Editing a minibinder against a META domain-containing protein

The target is a META domain-containing protein from Cellulomonas.

Target sequence: MSGLAGTWTVVRIGTAATAEGAQGRPSLTFEGDGQVFGYGGVNRLRGTWTLDVDRLAFGPVVATRMAGPDDVTATETALLALLARPARLTLQGGPDHAVLHGVDGTEAELVREVGA

Starting binder sequence: MKKSVTLIFRGRIKTIEFDEEDSPLFQEFLQQIDKMERRIRETVTDPEERLKLYKKEKEKLIEEFIKRYEKHQ

In silico complex, binder last:
């Protein structure tokens, strides 16, 4: 089982803190059998994930795209763009803080949810 | 209300917009995904085998959905 399993809040994509939706900040839940579920702030996604050493890849992924506030929609678009290509995963000072390094240099910062 | 779905597979990202006429097709697609995921979880215990099946079956459903949607256009 990967140490990535569990639920993570996506706190930053690139230079911007993620926008908060009605049900909280964006999140990703990684399950040990390779499913991933997410909340982008309005919409939800589901898909698969694999981790080979530090190479994190997603797909196939299905996400709804209902309209929402502009800042939440921008965050969801950035999240989906990040998931569309493999990324390099690094842990930052422990198992509860991670950064995804996209192939274009875009970073996403993830913090494991307490009690999740 | 305007709706769409974004699909990521085979290294590509595709967004499909749909109206009221196409809504039943989209709902059937989501139900097929959910039913497939539940069946695999209930009948396959090995996590690595589950992953292989989730990927294979979800890609198949995505391809079928796209074909049906294109015939409606």
């Amino acid at each position: 089982m990967s140490g990535l399993a569990g639920t993570w809040t996506v706190v930053r994509i690139g230079t911007a803190a993620t926008a908060e939706g009605a049900q909280g900040r964006p999140s990703l839940t990684f399950e040990g059998d390779g499913q991933v579920f997410g909340y982008g702030g309005v919409n939800r996604l589901r898909g698969t994930w694999t981790l080979d050493v530090d190479r994190l890849a997603f797909g196939p992924v299905v996400a709804t795209r209902m309209a929402g506030p502009d800042d939440v929609t921008a965050t969801e678009t950035a999240l989906l763009a990040l998931l569309a290509r493999p990324a390099r995963l690094t842990l930052q000072g422990g198992p509860d803080h991670a950064v995804l390094h996209g192939v274009d240099g875009t970073e996403a910062e993830l913090v494991r949810e307490v009690g999740a | 209300m305007k709706k769409s779905v974004t699909l990521i597979f085979r290294g590509r990202i595709k967004t499909i917009e749909f109206d009221e006429e196409d809504s039943p097709l989209f709902q059937e697609f989501l139900q097929q995904i959910d039913k497939m995921e539940r069946r695999i979880r209930e009948t396959v215990t090995d996590p690595e085998e589950r992953l292989k099946l989730y990927k294979k079956e979800k890609e198949k459903l995505i391809e079928e959905f796209i074909k049906r949607y294109e015939k409606h256009q």

All structures and effects on binding described here are computed predictions, not measurements.

1. If S4A were the only difference from the starting binder, would binding remain the same? No, it is predicted to increase. In the binder's first strand, serine hydrogen-bonds to the backbone of target R65. Alanine trades that bond for close packing against R65 while the backbones stay paired, suggesting that a small nonpolar group suits this spot. This candidate becomes the running best.

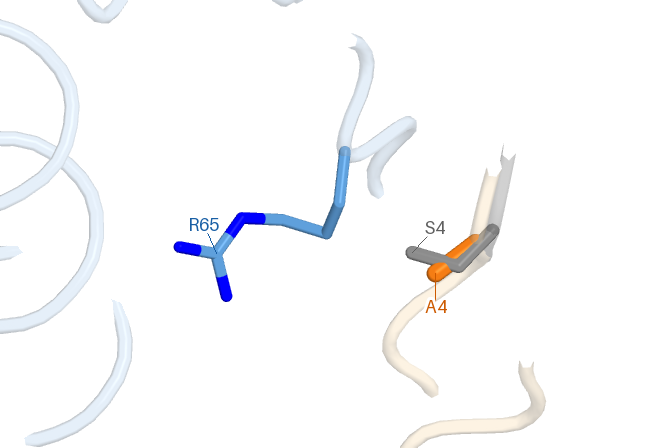
S4A beside target R65, with the old side chain gray, the new one orange and the target residue blue. These views use one predicted model apiece and draw its polar contacts as dashes; only those that persist from model to model count as bonds in the text.

2. What happens to binding when the binder also carries K2L, I13M, E37M and K58L? Predicted binding improves. Binder M13 still lies against target L80 and A84, and position 2 still has no lasting contact. Binder M37 keeps target Q35 but gives up a salt bridge to R46, while binder L58 keeps target P60 and leaves G47. Elsewhere, binder I33 settles against target R46 and V62, and binder R41 forms a salt bridge with target E31. No single edit can take the credit, and all four carry forward in the new running best.

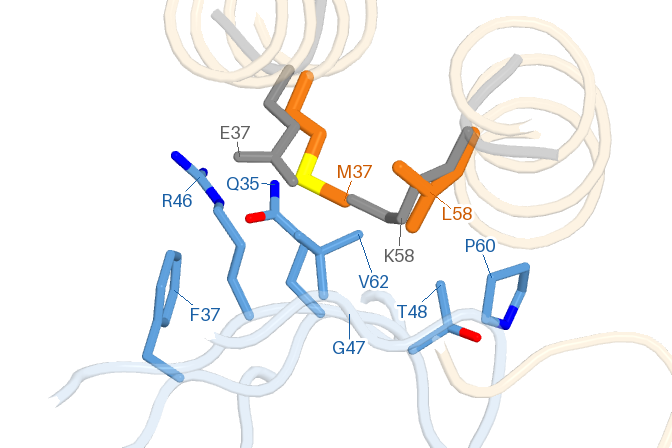
K58L and E37M, with target Q35, R46, G47 and P60 among the residues shown.

3. For the candidate with T6K, I8M, F9N and L58W, which way does binding move, if at all? Sharply downward, in the prediction. The strand's backbone bonds survive, and binder W58 reaches more of the target, but binder positions 6, 8 and 13 all lose target L80. Uncovering that hydrophobic side chain may be the main cost, though the edits cannot be judged separately. None is kept.

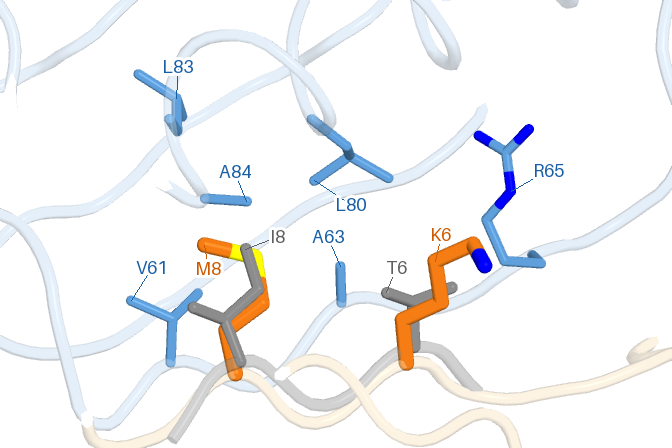
I8M and T6K among target V61, A63, R65, L80, L83 and A84.

4. If the binder carried K3N, L7E, M37Q and R41I, would its binding get stronger? No, it is expected to weaken greatly, and the edits are dropped. Binder E7 loses the leucine's contact with target V62 and brings a charge to a nonpolar patch. Binder I41 cannot make the arginine's salt bridges to target E31 and D33. These losses plausibly outweigh a new hydrogen bond from binder Q37 to target Q35, while binder position 3 remains peripheral.

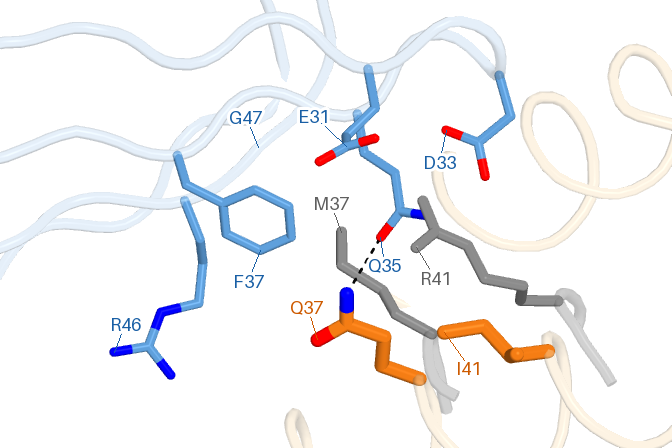
M37Q and R41I near target E31, D33, Q35 and F37.

5. If K55R were the only difference from the running best, would binding remain the same? Yes, the prediction is about level. In the binder's second helix, arginine rests against target T48 and P60 as lysine does, and adds a hydrogen bond to the backbone of target G59. Such a bond competes with water, which may explain why it buys so little. K55 stays.

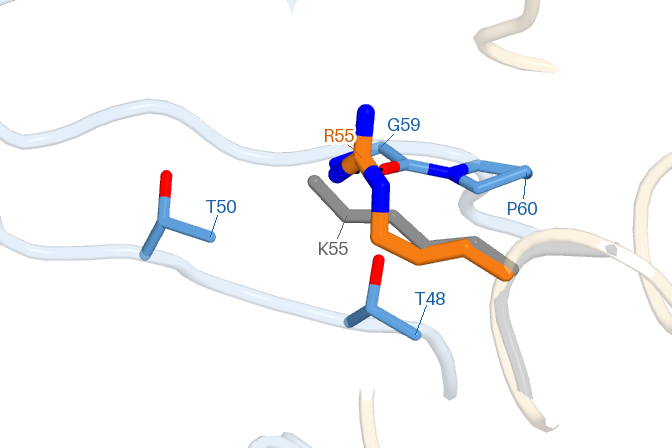
K55R beside target T48, T50, G59 and P60.

6. What happens to binding when the binder carries R10G? It is predicted to stay level. Neither arginine nor glycine makes a lasting contact with the target from this loop, so removing the side chain apparently takes nothing from the interface. The edit is not adopted.

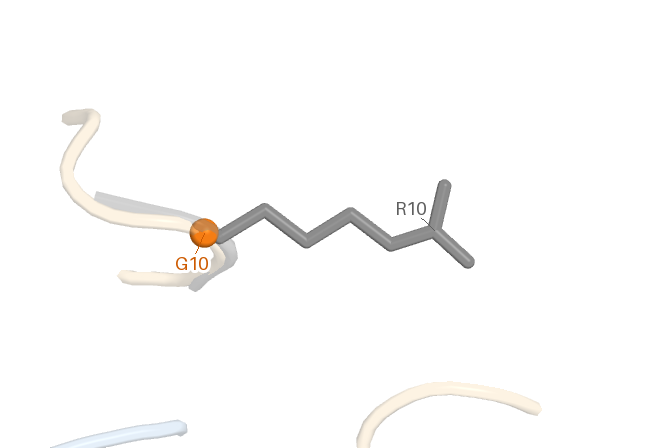
R10G, with no target residue near enough to show.

7. For the A4L candidate, what is the direction of any change? Downward: modelled binding deteriorates. Leucine still meets target R65, but binder T6 loses both its hydrogen bond and its packing with that arginine. New contacts from the binder's N-terminus to target M66 and A67 do not compensate. The larger side chain probably disturbs the fit around R65, and A4 is retained.

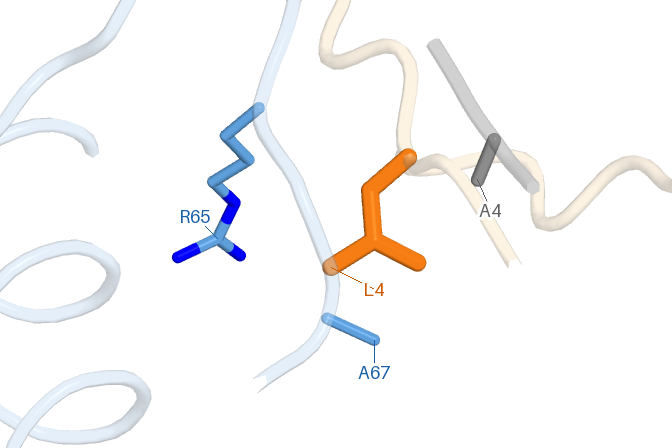
A4L beside target R65 and A67.

8. Would E59A make the binder hold the target more strongly? No, computed binding stays about the same. Glutamate in the binder's second helix leans on target P60, which alanine only grazes. Binder F9, K55 and L58 also surround that proline, perhaps making this contact dispensable. The running best is unchanged.

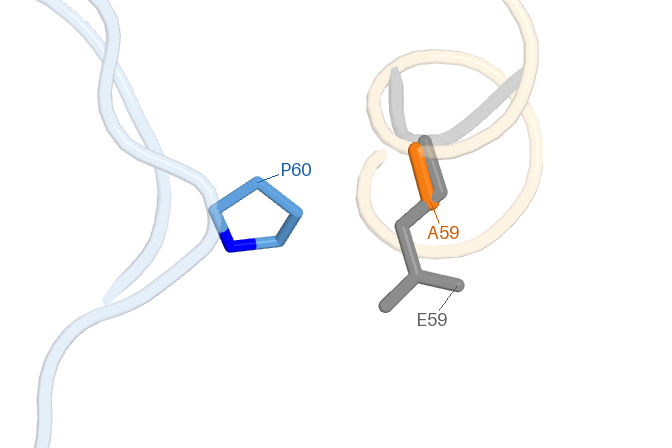
E59A next to target P60.

9. With V5I as the only edit, would binding remain the same? Yes, roughly so in the prediction. Although it sits in the binder's pairing strand, valine merely skims target V62, A63 and R65, and isoleucine likewise skims A63 and R65. The extra carbon seems to find little to bury itself against, and V5 stays.

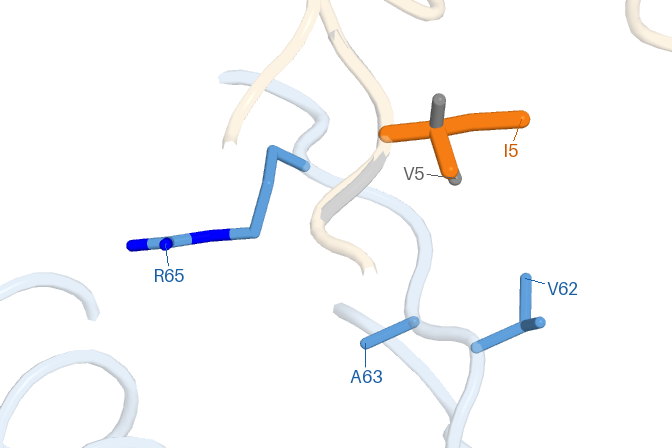
V5I alongside target V62, A63 and R65.

10. What becomes of binding when the binder carries D46S? It is expected to hold steady. This binder loop position makes no persistent target contact with either side chain. Elsewhere, binder M13 gains target A81 and binder F9 loses target P60, with no evident net effect. The edit is left behind.

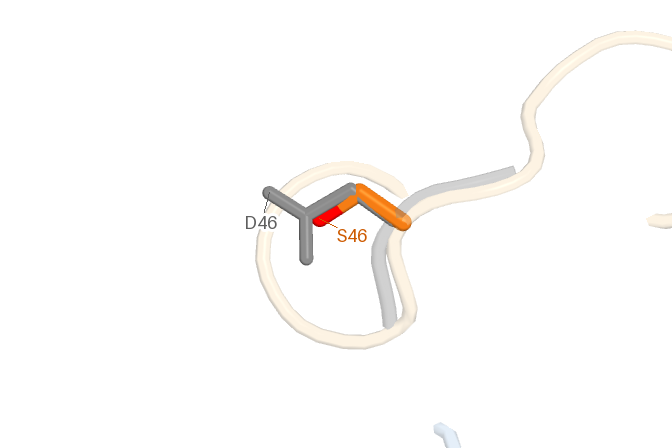
D46S, with no target residue within drawing range.

11. For the candidate with L7I, L30T, R41K and L58H, does binding move up, down or neither? Down, according to the prediction. Binder I7 only brushes target V62, where leucine fits closely, and binder T30 loses a faint contact with the same valine. Binder K41 keeps the salt bridge to target E31 but not D33, while binder H58 still meets target P60. Looser packing and reduced charge pairing could both contribute. The set is discarded.

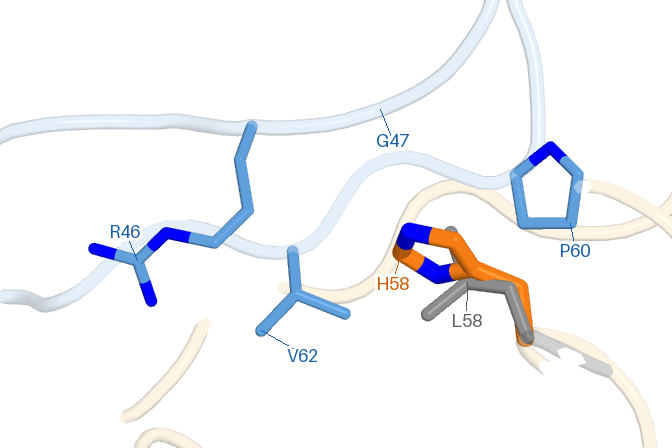
L58H among target R46, G47, P60 and V62.

12. If the binder carried T6F, R41L, Y54L and E59I, would binding get stronger? No, it is predicted to weaken instead. Binder F6 loses the threonine's hydrogen bond to target R65, binder L41 loses the salt bridges to target E31 and D33, and binder L54 loses the tyrosine's hydrogen bonds to target D33 and Q35. Binder I59 still touches target P60. Nonpolar groups appear to be poor substitutes opposite the polar residues, though no one edit is isolated. The running best stands.

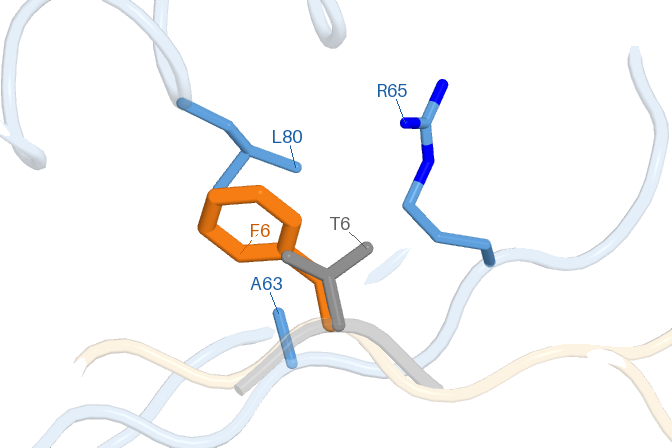
T6F beside target A63, R65 and L80.

13. If V5I, D22T, I33V and R50Q were the only differences from the running best, would binding remain the same? Yes, modelled binding is about equal. Binder position 5 stays marginal, position 22 stays out of contact, and V33 draws back from target R46 and V62. Binder Q50 remains against target D33 without the arginine's salt bridge, so that bridge seems dispensable, at least in this combination. None of the edits carries forward.

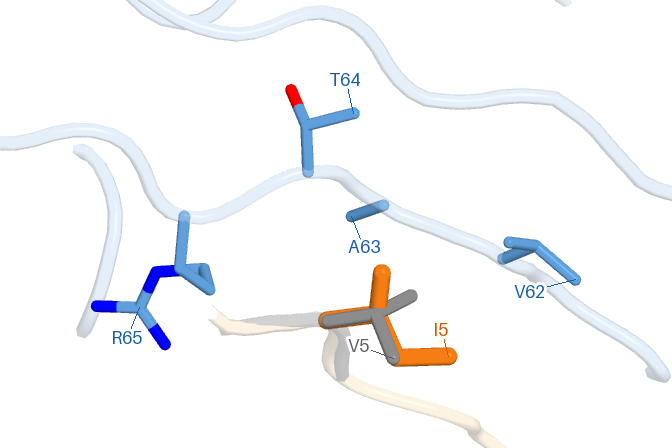
V5I near target V62, A63, T64 and R65.

14. What happens to binding with L51A in the binder? The prediction stays level. Leucine in the second helix covers target G34 and T48, whereas alanine gives up those contacts and makes a backbone hydrogen bond with target D33. Binder K55 also shifts from target T48 to the backbone of G59. The gains may offset the losses, and L51 is kept.

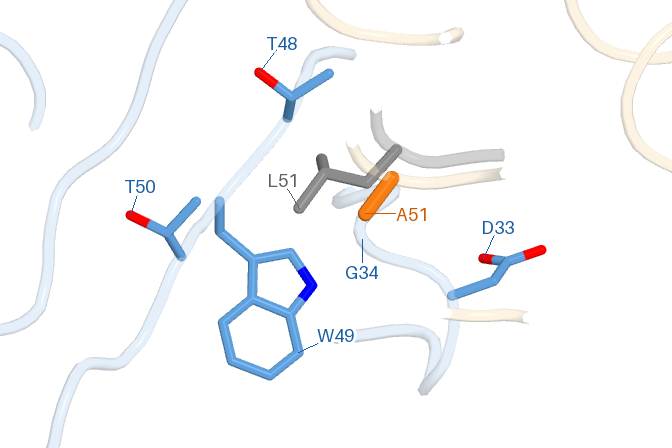
L51A near target D33, G34, T48, W49 and T50.

15. For the L58Q candidate, in which direction, if any, does binding change? No clear change is predicted. Glutamine lies against target P60 as leucine does, presumably using the nonpolar stretch of its side chain. Binder position 58 therefore seems not to require a strictly hydrophobic residue. The running best keeps L58.

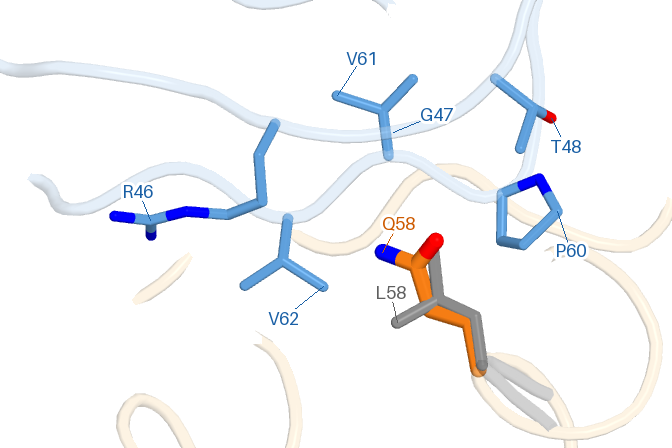
L58Q with target R46, G47, P60 and V62 among its neighbours.

16. Would the binder bind more strongly with I33V alone? No, binding is expected to stay much the same. In the binder's first helix, the shorter valine keeps target R46 but no longer reaches V62. Binder L7, F29 and I62 still cover that target valine, which may explain the tolerance. I33 stays.

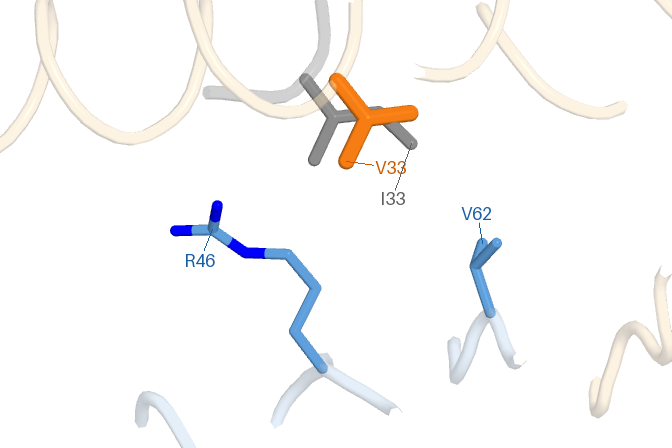
I33V beside target R46 and V62.

17. If R50Y were the sole edit, would binding remain the same? No, predicted binding falls steeply. Tyrosine lies against target D33 and Q35 but cannot form the salt bridge to D33. Since the candidate containing R50Q tolerates that loss, the likelier cause is the bulky ring unsettling its surroundings: binder I33, M37 and R41 lose their respective contacts with target R46, Q35 and E31. The edit is rejected.

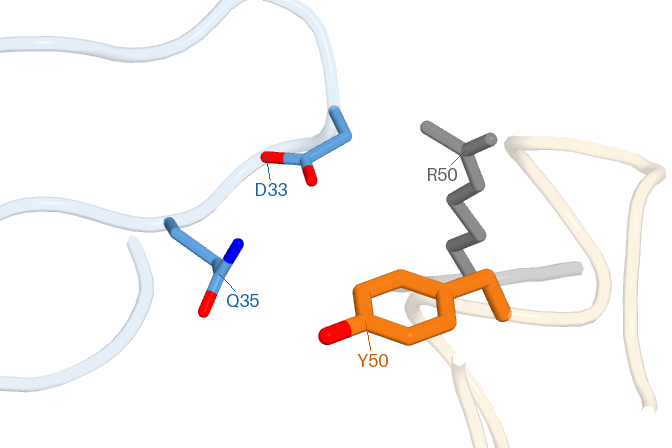
R50Y beside target D33 and Q35.

18. What happens to binding when the binder carries F9P? Computed binding deteriorates severely. Phenylalanine rests against target P60, while proline makes no lasting target contact. That loss alone hardly explains the drop, since the D46S candidate loses the same contact harmlessly. Proline restricts the backbone and lacks an amide hydrogen, so it may distort the strand beside binder I8, which pairs with target V61. F9 stays.

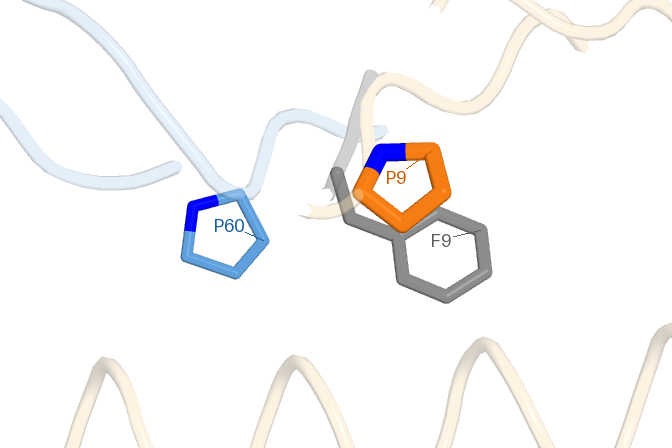
F9P next to target P60.

The best design overall is candidate 2, which differs from the start by K2L, S4A, I13M, E37M and K58L.

Final binder sequence: MLKAVTLIFRGRMKTIEFDEEDSPLFQEFLQQIDKMMRRIRETVTDPEERLKLYKKELEKLIEEFIKRYEKHQ

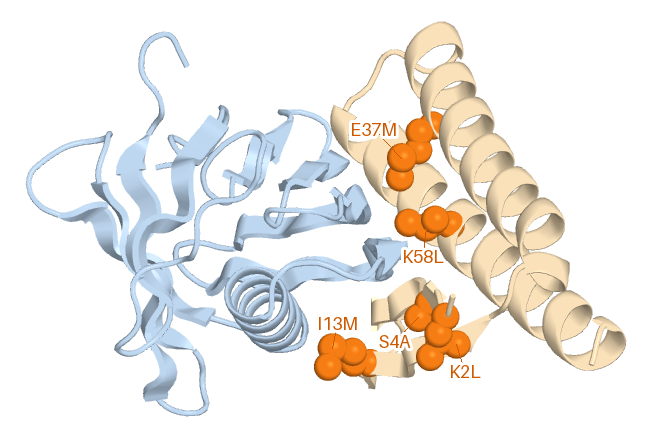
The whole final complex, with the target pale blue, the binder pale orange and the side chains that differ from the start as orange spheres.

What, then, does this target want? The predictions favor a binder strand whose positions 4, 6 and 8 pair with the backbone of target R65, A63 and V61. Alanine does better than serine or leucine at binder position 4. Grouped edits suggest, less directly, keeping a hydrogen-bonding threonine at binder position 6, leucine at 7 against target V62, and nonpolar side chains such as binder I8 and M13 over target L80 and A84.

Along the helices, the predictions favor polar partners for target E31, D33 and Q35, supplied by binder R41 and Y54, again on evidence from grouped edits. Nearby, binder position 50 accepts a flexible arginine or glutamine. The single edits at binder positions 5, 10, 33, 46, 51, 55, 58 and 59 make little predicted difference. The changes to avoid are proline at binder position 9, tyrosine at 50, leucine at 4, and combinations that uncover the target's hydrophobic patch or strip its acidic residues of their partners.